# Nanobody mutations against a RidA family protein from Acetobacteraceae

Target sequence: MMPRALCPSGLSVPVGPYSHAVLAGGLIHVSGLLSLDGDGRLVGAGDAVAQARHIFGLLERILAGSGSDLRHVVKLTFFLTDLRDRFALNQVRSEIFDEWRPASTLVQVAGLIGDGTLMEIEAIATLAESPVS

Starting nanobody (VHH), numbered sequentially along the chain: QVQLQESGGGLVQAGGSLRLSCAAAGRTRRIKSVGWFRQAPGKEREFVGTMLRILDVIYYADSVKGRFIISRDNAKNTVYLQMNSLKPEDTAVYYCAASNYFGLKIEDYAYWGQGTQVTVSS

Predicted starting complex, target first:
């Protein structure tokens, strides 16, 4: 089956030559997400909890529009500019993934795209049943 | 262990508005979604809209999109359904429901209120 690019509503337009998500082989590959609204503005300046919550909201929208949901996330990768923010991030992810916990990578990076972005998160998920429209 | 109580139903003329409230009590810490469903006489219960907690994502059924607005008051542990531009076909018993999942399907919802009647006259 041919790979299929996904373009869910509510995300900013990609700033480069990539898709927000690609479905292939029963897996949804989600590009790194930043805490940006539909106009590309930062959500949660200086607030790692708010940024994490916003990013997971974006991920949920992509997955719901792709025949999946957060229960089907199998891998998360976290890129932080400051590892001290892992405590705020872990608070949010424990609220979201309390029964099923994806495989995880968390690393510090020298920088991220966008002024004030504290984290970037990418994910891989399996397909689920169709969402309620 | 979670109790939901709807209020705010009643009779309204077509084109009018009502606001429904859903107050949650008990062990609400693990609730990830609070949704609204409705059941017209002789029909199956149908999805109206849901708010995904923590994420602040809201979904609406196509039939109500643009007319109904879900909001919340964190201090009161209450979710609201503002129903505007009401039509006779909106007549139904409205149910508040809650899930331990970020659920969009009726089967994801384990906790239900008793329902509140909304009647929209021509």
């Amino acid at each position: 089956m041919m790979p299929r690019a996904l373009c869910p509503s509510g995300l900013s337009v990609p700033v480069g030559p990539y898709s927000h998500a690609v479905l292939a082989g029963g897996l949804i590959h989600v590009s790194g997400l930043l805490s940006l609204d539909g106009d590309g503005r930062l959500v949660g300046a200086g607030d790692a909890v708010a940024q994490a919550r916003h990013i997971f909201g974006l991920l949920e929208r992509i997955l719901a529009g792709s025949g999946s949901d957060l229960r089907h996330v199998v891998k998360l990768t976290f890129f932080l500019t400051d590892l001290r923010d892992r405590f705020a991030l872990n608070q949010v992810r424990s609220e979201i993934f309390d029964e099923w916990r994806p495989a995880s990578t968390l690393v510090q990076v020298a920088g991220l795209i966008g002024d004030g972005t504290l984290m970037e998160i990418e994910a891989i998920a399996t397909l689920a049943e169709s969402p309620v429209s | 262990q979670v109790q939901l109580q709807e209020s705010g139903g009643g009779l309204v003329q077509a084109g009018g508005s009502l606001r429904l409230s859903c107050a949650a009590a008990g062990r609400t810490r693990r609730i990830k979604s609070v949704g609204w469903f409705r059941q017209a006489p002789g029909k199956e219960r149908e999805f109206v809209g849901t708010m995904l907690r923590i994420l602040d994502v809201i979904y609406y059924a196509d039939s109500v999109k643009g007319r109904f607005i879900i909001s919340r008051d964190n201090a009161k542990n209450t979710v609201y359904l503002q129903m505007n531009s009401l039509k006779p076909e909106d007549t139904a018993v409205y149910y508040c429901a809650a899930s331990n999942y970020f659920g969009l399907k009726i089967e994801d919802y384990a906790y239900w209120g008793q329902g509140t009647q909304v009647t929209v006259s021509s």

All structures and binding effects below were computed, and experiments would be needed to confirm them.

## Step 1

Mutating I to Y at position 58 (CDR2) and N to R at position 100 (CDR3) was predicted to be beneficial, and this design became the reference. Binder R100 formed a salt bridge with target E99, while binder Y101 lost its hydrogen bond there. Binder I54 exchanged target R53 for I96, and position 58 made no stable contact before or after. The new charge pair may have helped, but neither mutation was tested alone.

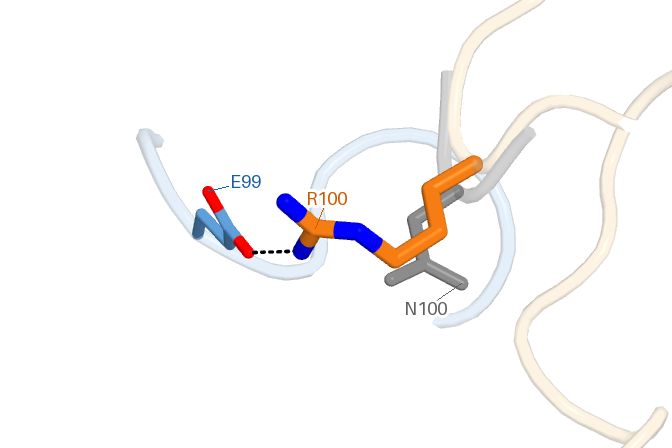
N to R at position 100 near target E99, with the old side chain gray, the new one orange and target residues blue. Each close-up shows one of several predicted models, with close polar atoms joined by dashes; only those that persist from model to model count as bonds in the text.

## Step 2

With L to P at position 52 (CDR2), the design came out far behind in the prediction. The leucine had rested against target E60, and the mutant could not be placed reliably. Proline may have distorted the loop backbone.

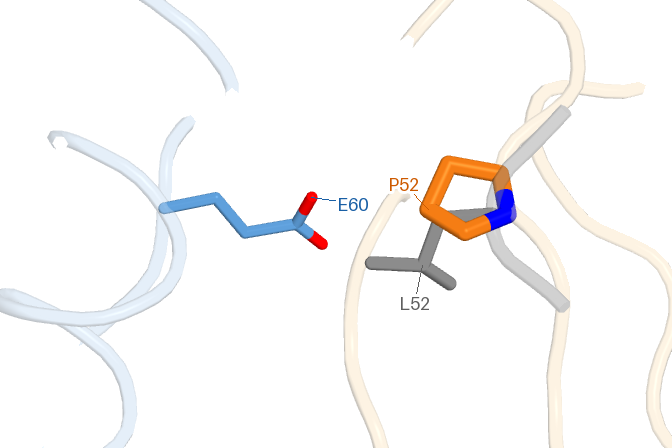
L to P at position 52, with target E60.

## Step 3

L to Q at position 104 (CDR3) was expected to help and was carried forward. The leucine had only grazed target E60 and A64, and the glutamine made no stable contact. A polar side chain perhaps suited this peripheral position better.

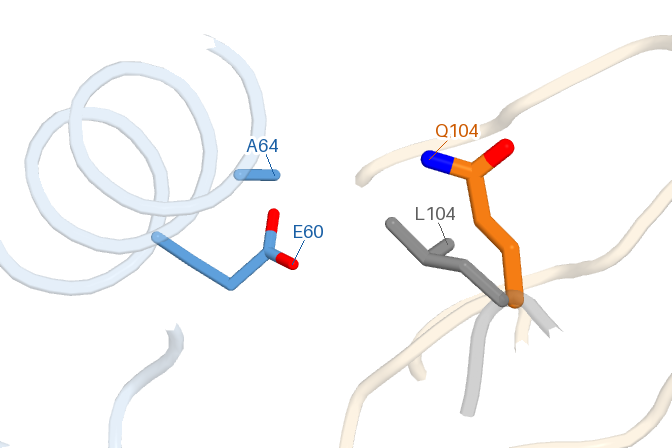
L to Q at position 104, with target E60 and A64.

## Step 4

D to T at position 108 (CDR3) was predicted to be strongly deleterious. The salt bridge to target R71 disappeared, as did packing between binder I54 and target I96. A bridge gained between binder R30 and target D98 did not compensate, suggesting that the negative charge facing R71 mattered.

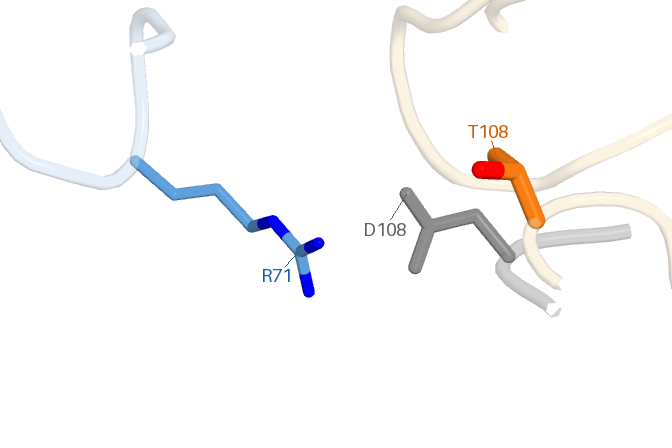
D to T at position 108, with target R71.

## Step 5

Together, L to I at position 55 (CDR2) and Y to K at position 101 (CDR3) were expected to hurt considerably. Isoleucine kept the leucine's contacts with target F56, G57, E60 and I96, but lysine replaced packing on target R71 with a nearby like charge. Repulsion plausibly outweighed the new contacts from binder K32 to the target I96 backbone and binder V57 to target E60, although the mutations were not separated.

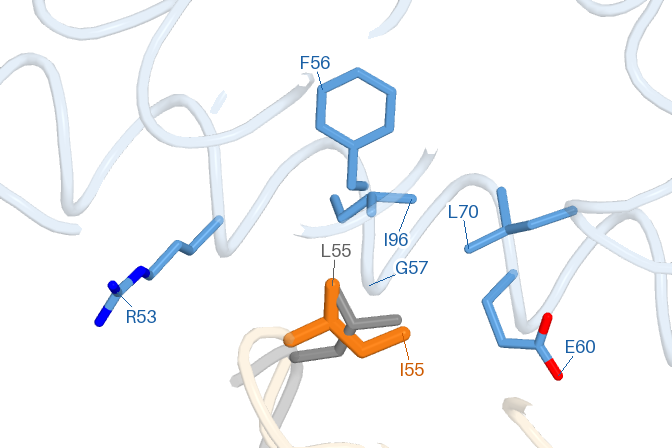
L to I at position 55, with target residues including F56, G57, E60 and I96.

## Step 6

A design with L to E at position 52 (CDR2) and G to L at position 103 (CDR3) fell far behind in the prediction and gave no dependable binding geometry. Binder L52 had packed against target E60, which binder G103 had only brushed. Either a new negative charge near E60 or bulk in place of glycine could have been responsible.

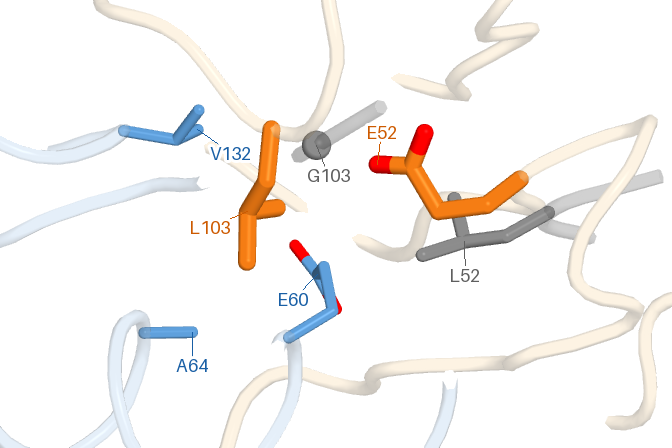
L to E at position 52 and G to L at position 103, with target E60, A64 and V132.

## Step 7

K to R at position 32 (CDR1), with Y to V at position 101 (CDR3), was predicted to be highly deleterious. Arginine kept the salt bridge to target D98 but traded packing on I96 for a hydrogen bond to the E95 backbone. Valine still touched target R71, probably over less surface. Binder I54 also lost target I96, and binder R100 lost its bridge to E99. The cost could not be assigned to either mutation.

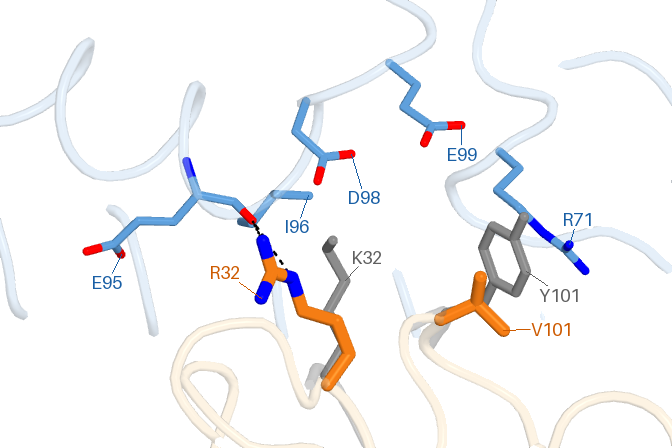
K to R at position 32 and Y to V at position 101, with target residues including R71, E95, I96 and D98.

## Step 8

Y to H at position 101 (CDR3) came out behind in the prediction. Both rings lay against target R71, so the contacts did not explain the difference. Tyrosine's larger, electron-rich ring may have been the better partner for arginine.

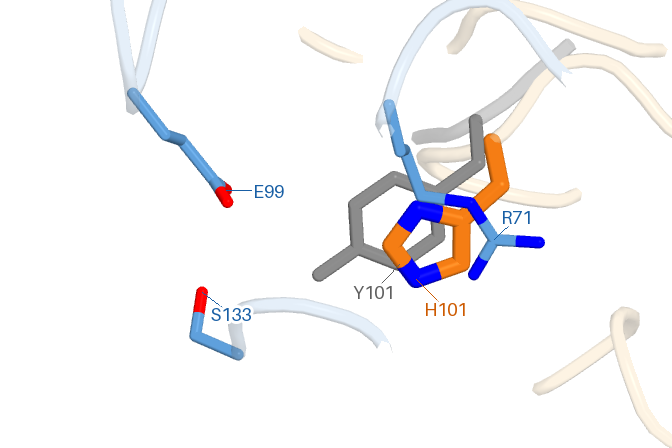
Y to H at position 101, with target R71, E99 and S133.

## Step 9

Combining R to S at position 30 (CDR1), L to I at position 55 (CDR2) and F to K at position 102 (CDR3) was expected to hurt badly. No reliable complex emerged. Binder R30 had only skimmed target D98, whereas L55 and F102 shared target I96, with F102 also reaching L70. A charge on that hydrophobic patch was a plausible cause, though it was not isolated.

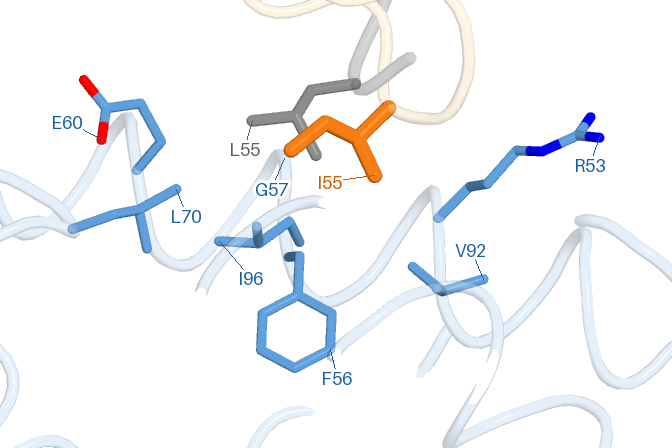
L to I at position 55, with target residues including F56, L70, V92 and I96.

## Step 10

The prediction put L to F at position 55 (CDR2) behind the reference. Phenylalanine retained the leucine's contacts and also reached target L70, but binder V57 lost its hold on target G57 and R61. The larger ring may have displaced its neighbour from the helix.

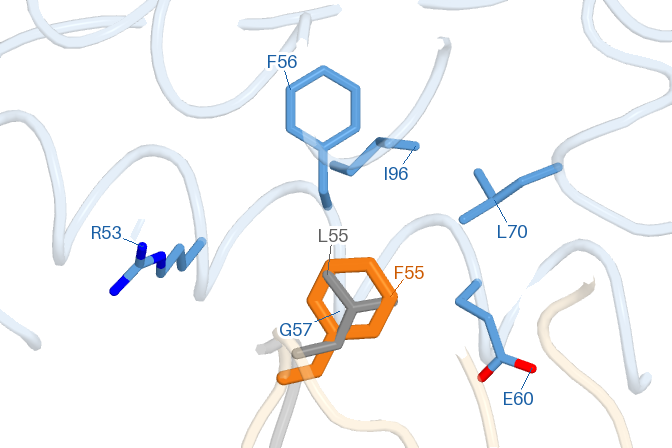
L to F at position 55, with target residues including F56, G57, L70 and I96.

## Step 11

R to Y at position 30 (CDR1), V to R at position 57 and Y to K at position 59 (both CDR2) were jointly predicted to be very deleterious. Position 30 stayed marginal to target D98. Binder R57 still packed on target G57 and R61 but brought a like charge close to R61. Binder K59 replaced tyrosine's hydrogen bond and packing on target E60 with a salt bridge. Repulsion and lost packing may both have contributed.

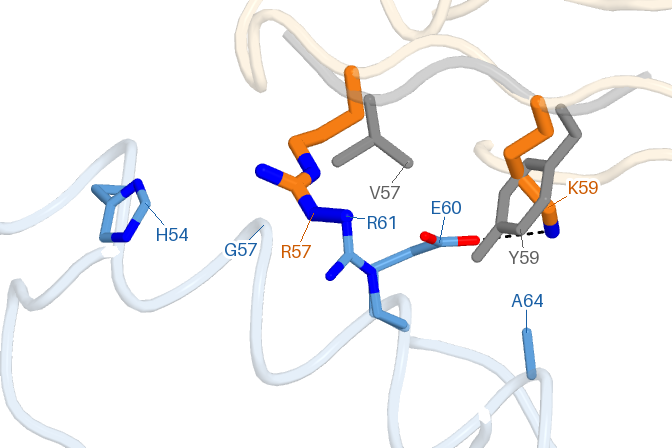
V to R at position 57 and Y to K at position 59, with target residues including G57, E60 and R61.

## Step 12

L to N at position 55 (CDR2), Y to N at position 101 and K to R at position 105 (both CDR3) left the design far behind in the prediction, with its placement uncertain. Binder K105 had made only slight contact with target A128 and S130. The likelier cause was putting small polar residues where L55 and Y101 had packed against the target helices.

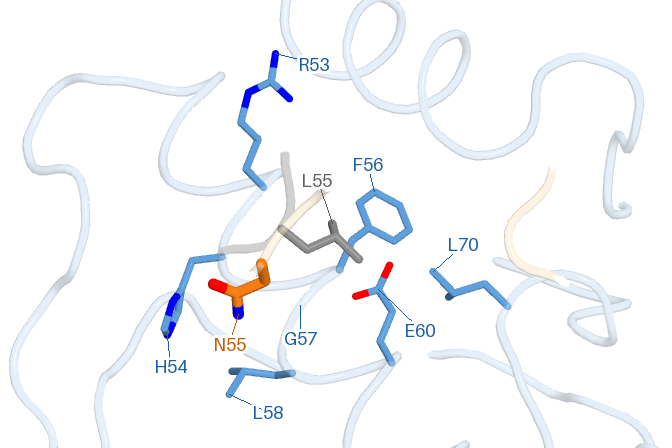
L to N at position 55, with target residues including F56, G57, E60 and L70.

## Step 13

With R to K at position 30 (CDR1), D to N at position 56 (CDR2) and G to T at position 103 (CDR3), the design came out ahead in the prediction and became the reference. Position 30 still grazed target D98, position 56 still had no stable partner, and position 103 shifted its faint contact from target E60 to R71. These contacts did not account for the gain, but position 103 evidently did not require glycine.

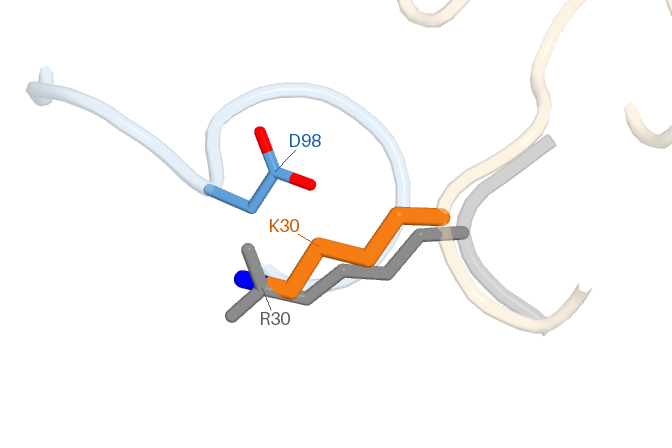
R to K at position 30, with target D98.

## Step 14

V to D at position 57 (CDR2) was expected to hurt severely. Valine had packed against target G57 and R61, and the mutant had no trustworthy docked position. Despite the nearby arginine, this surface appeared to prefer a compact nonpolar group to a charge, consistent with step 11.

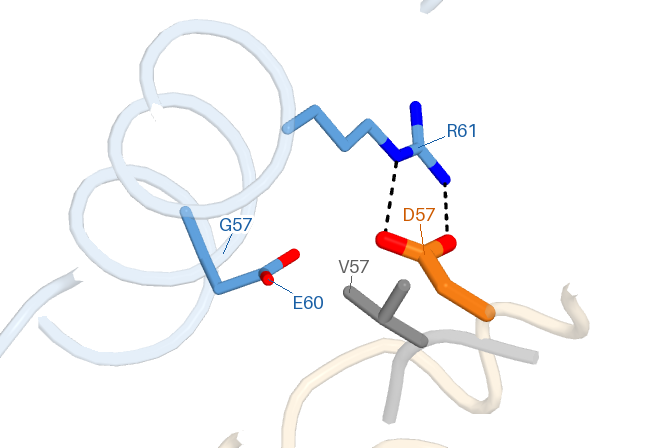
V to D at position 57, with target G57, E60 and R61.

## Step 15

D to E at position 108 (CDR3) was predicted to be neutral, and the reference kept aspartate. Glutamate preserved the salt bridge to target R71. Together with step 4, this suggested that charge mattered more than side-chain length.

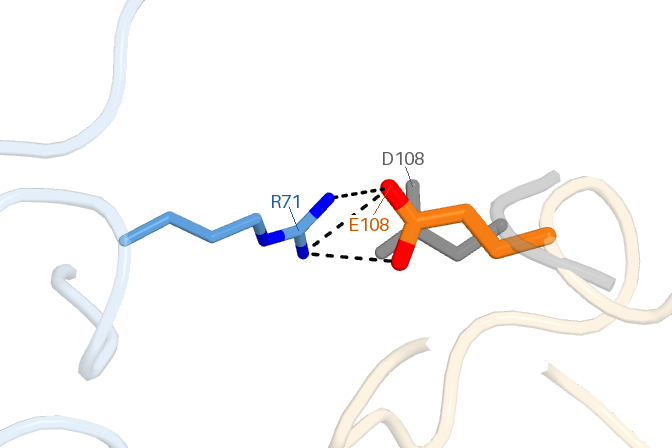
D to E at position 108, with target R71.

## Step 16

For Y to E at position 59 (CDR2), the predicted effect was strongly deleterious. A salt bridge to target R61 replaced the hydrogen bond and packing on E60. As with lysine in step 11, an ion pair seemed a poor substitute for the tyrosine ring and hydroxyl.

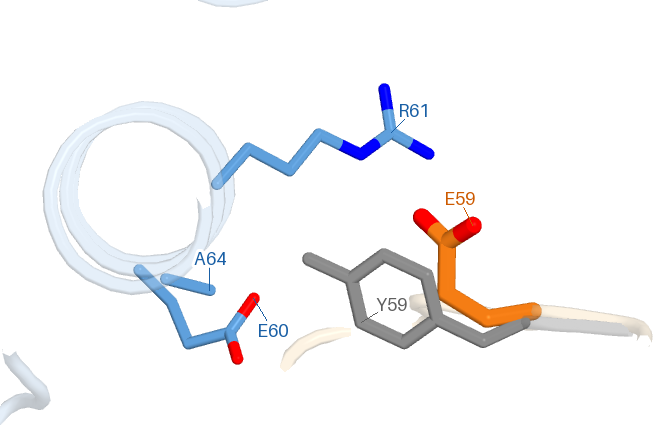
Y to E at position 59, with target E60, R61 and A64.

## Final design and target preferences

The best design, from step 13, carried the mutations of steps 1, 3 and 13 and came out far ahead of the start in the prediction, with a confidently modelled interface.

Final sequence: QVQLQESGGGLVQAGGSLRLSCAAAGRTRKIKSVGWFRQAPGKEREFVGTMLRILNVYYYADSVKGRFIISRDNAKNTVYLQMNSLKPEDTAVYYCAASRYFTQKIEDYAYWGQGTQVTVSS

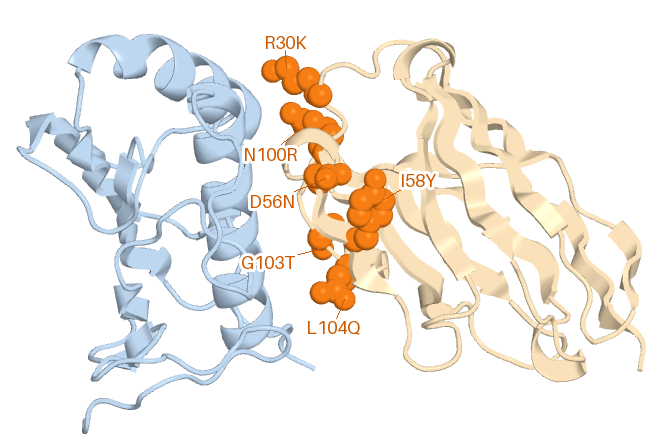
The final complex, with the target pale blue, the binder pale orange and side chains differing from the start as orange spheres.

The predictions favored keeping the original core contacts. Binder I54, L55 and F102 supplied hydrophobic side chains around target I96, with L55 also covering F56, G57 and E60. Binder L52 and Y59 packed on target E60, the tyrosine adding a hydrogen bond, and compact V57 fitted against target G57 and R61. Target R71 was best served by tyrosine at binder position 101 and an acidic residue at 108, while binder K32 paired with target D98.

The retained mutations lay outside this core, and even the bridge from binder R100 was not among the final contacts. The predictions thus favored varying the periphery while avoiding proline at 52, extra bulk at 55, charges at 57 or 59, replacement of Y101 and loss of the negative charge at 108.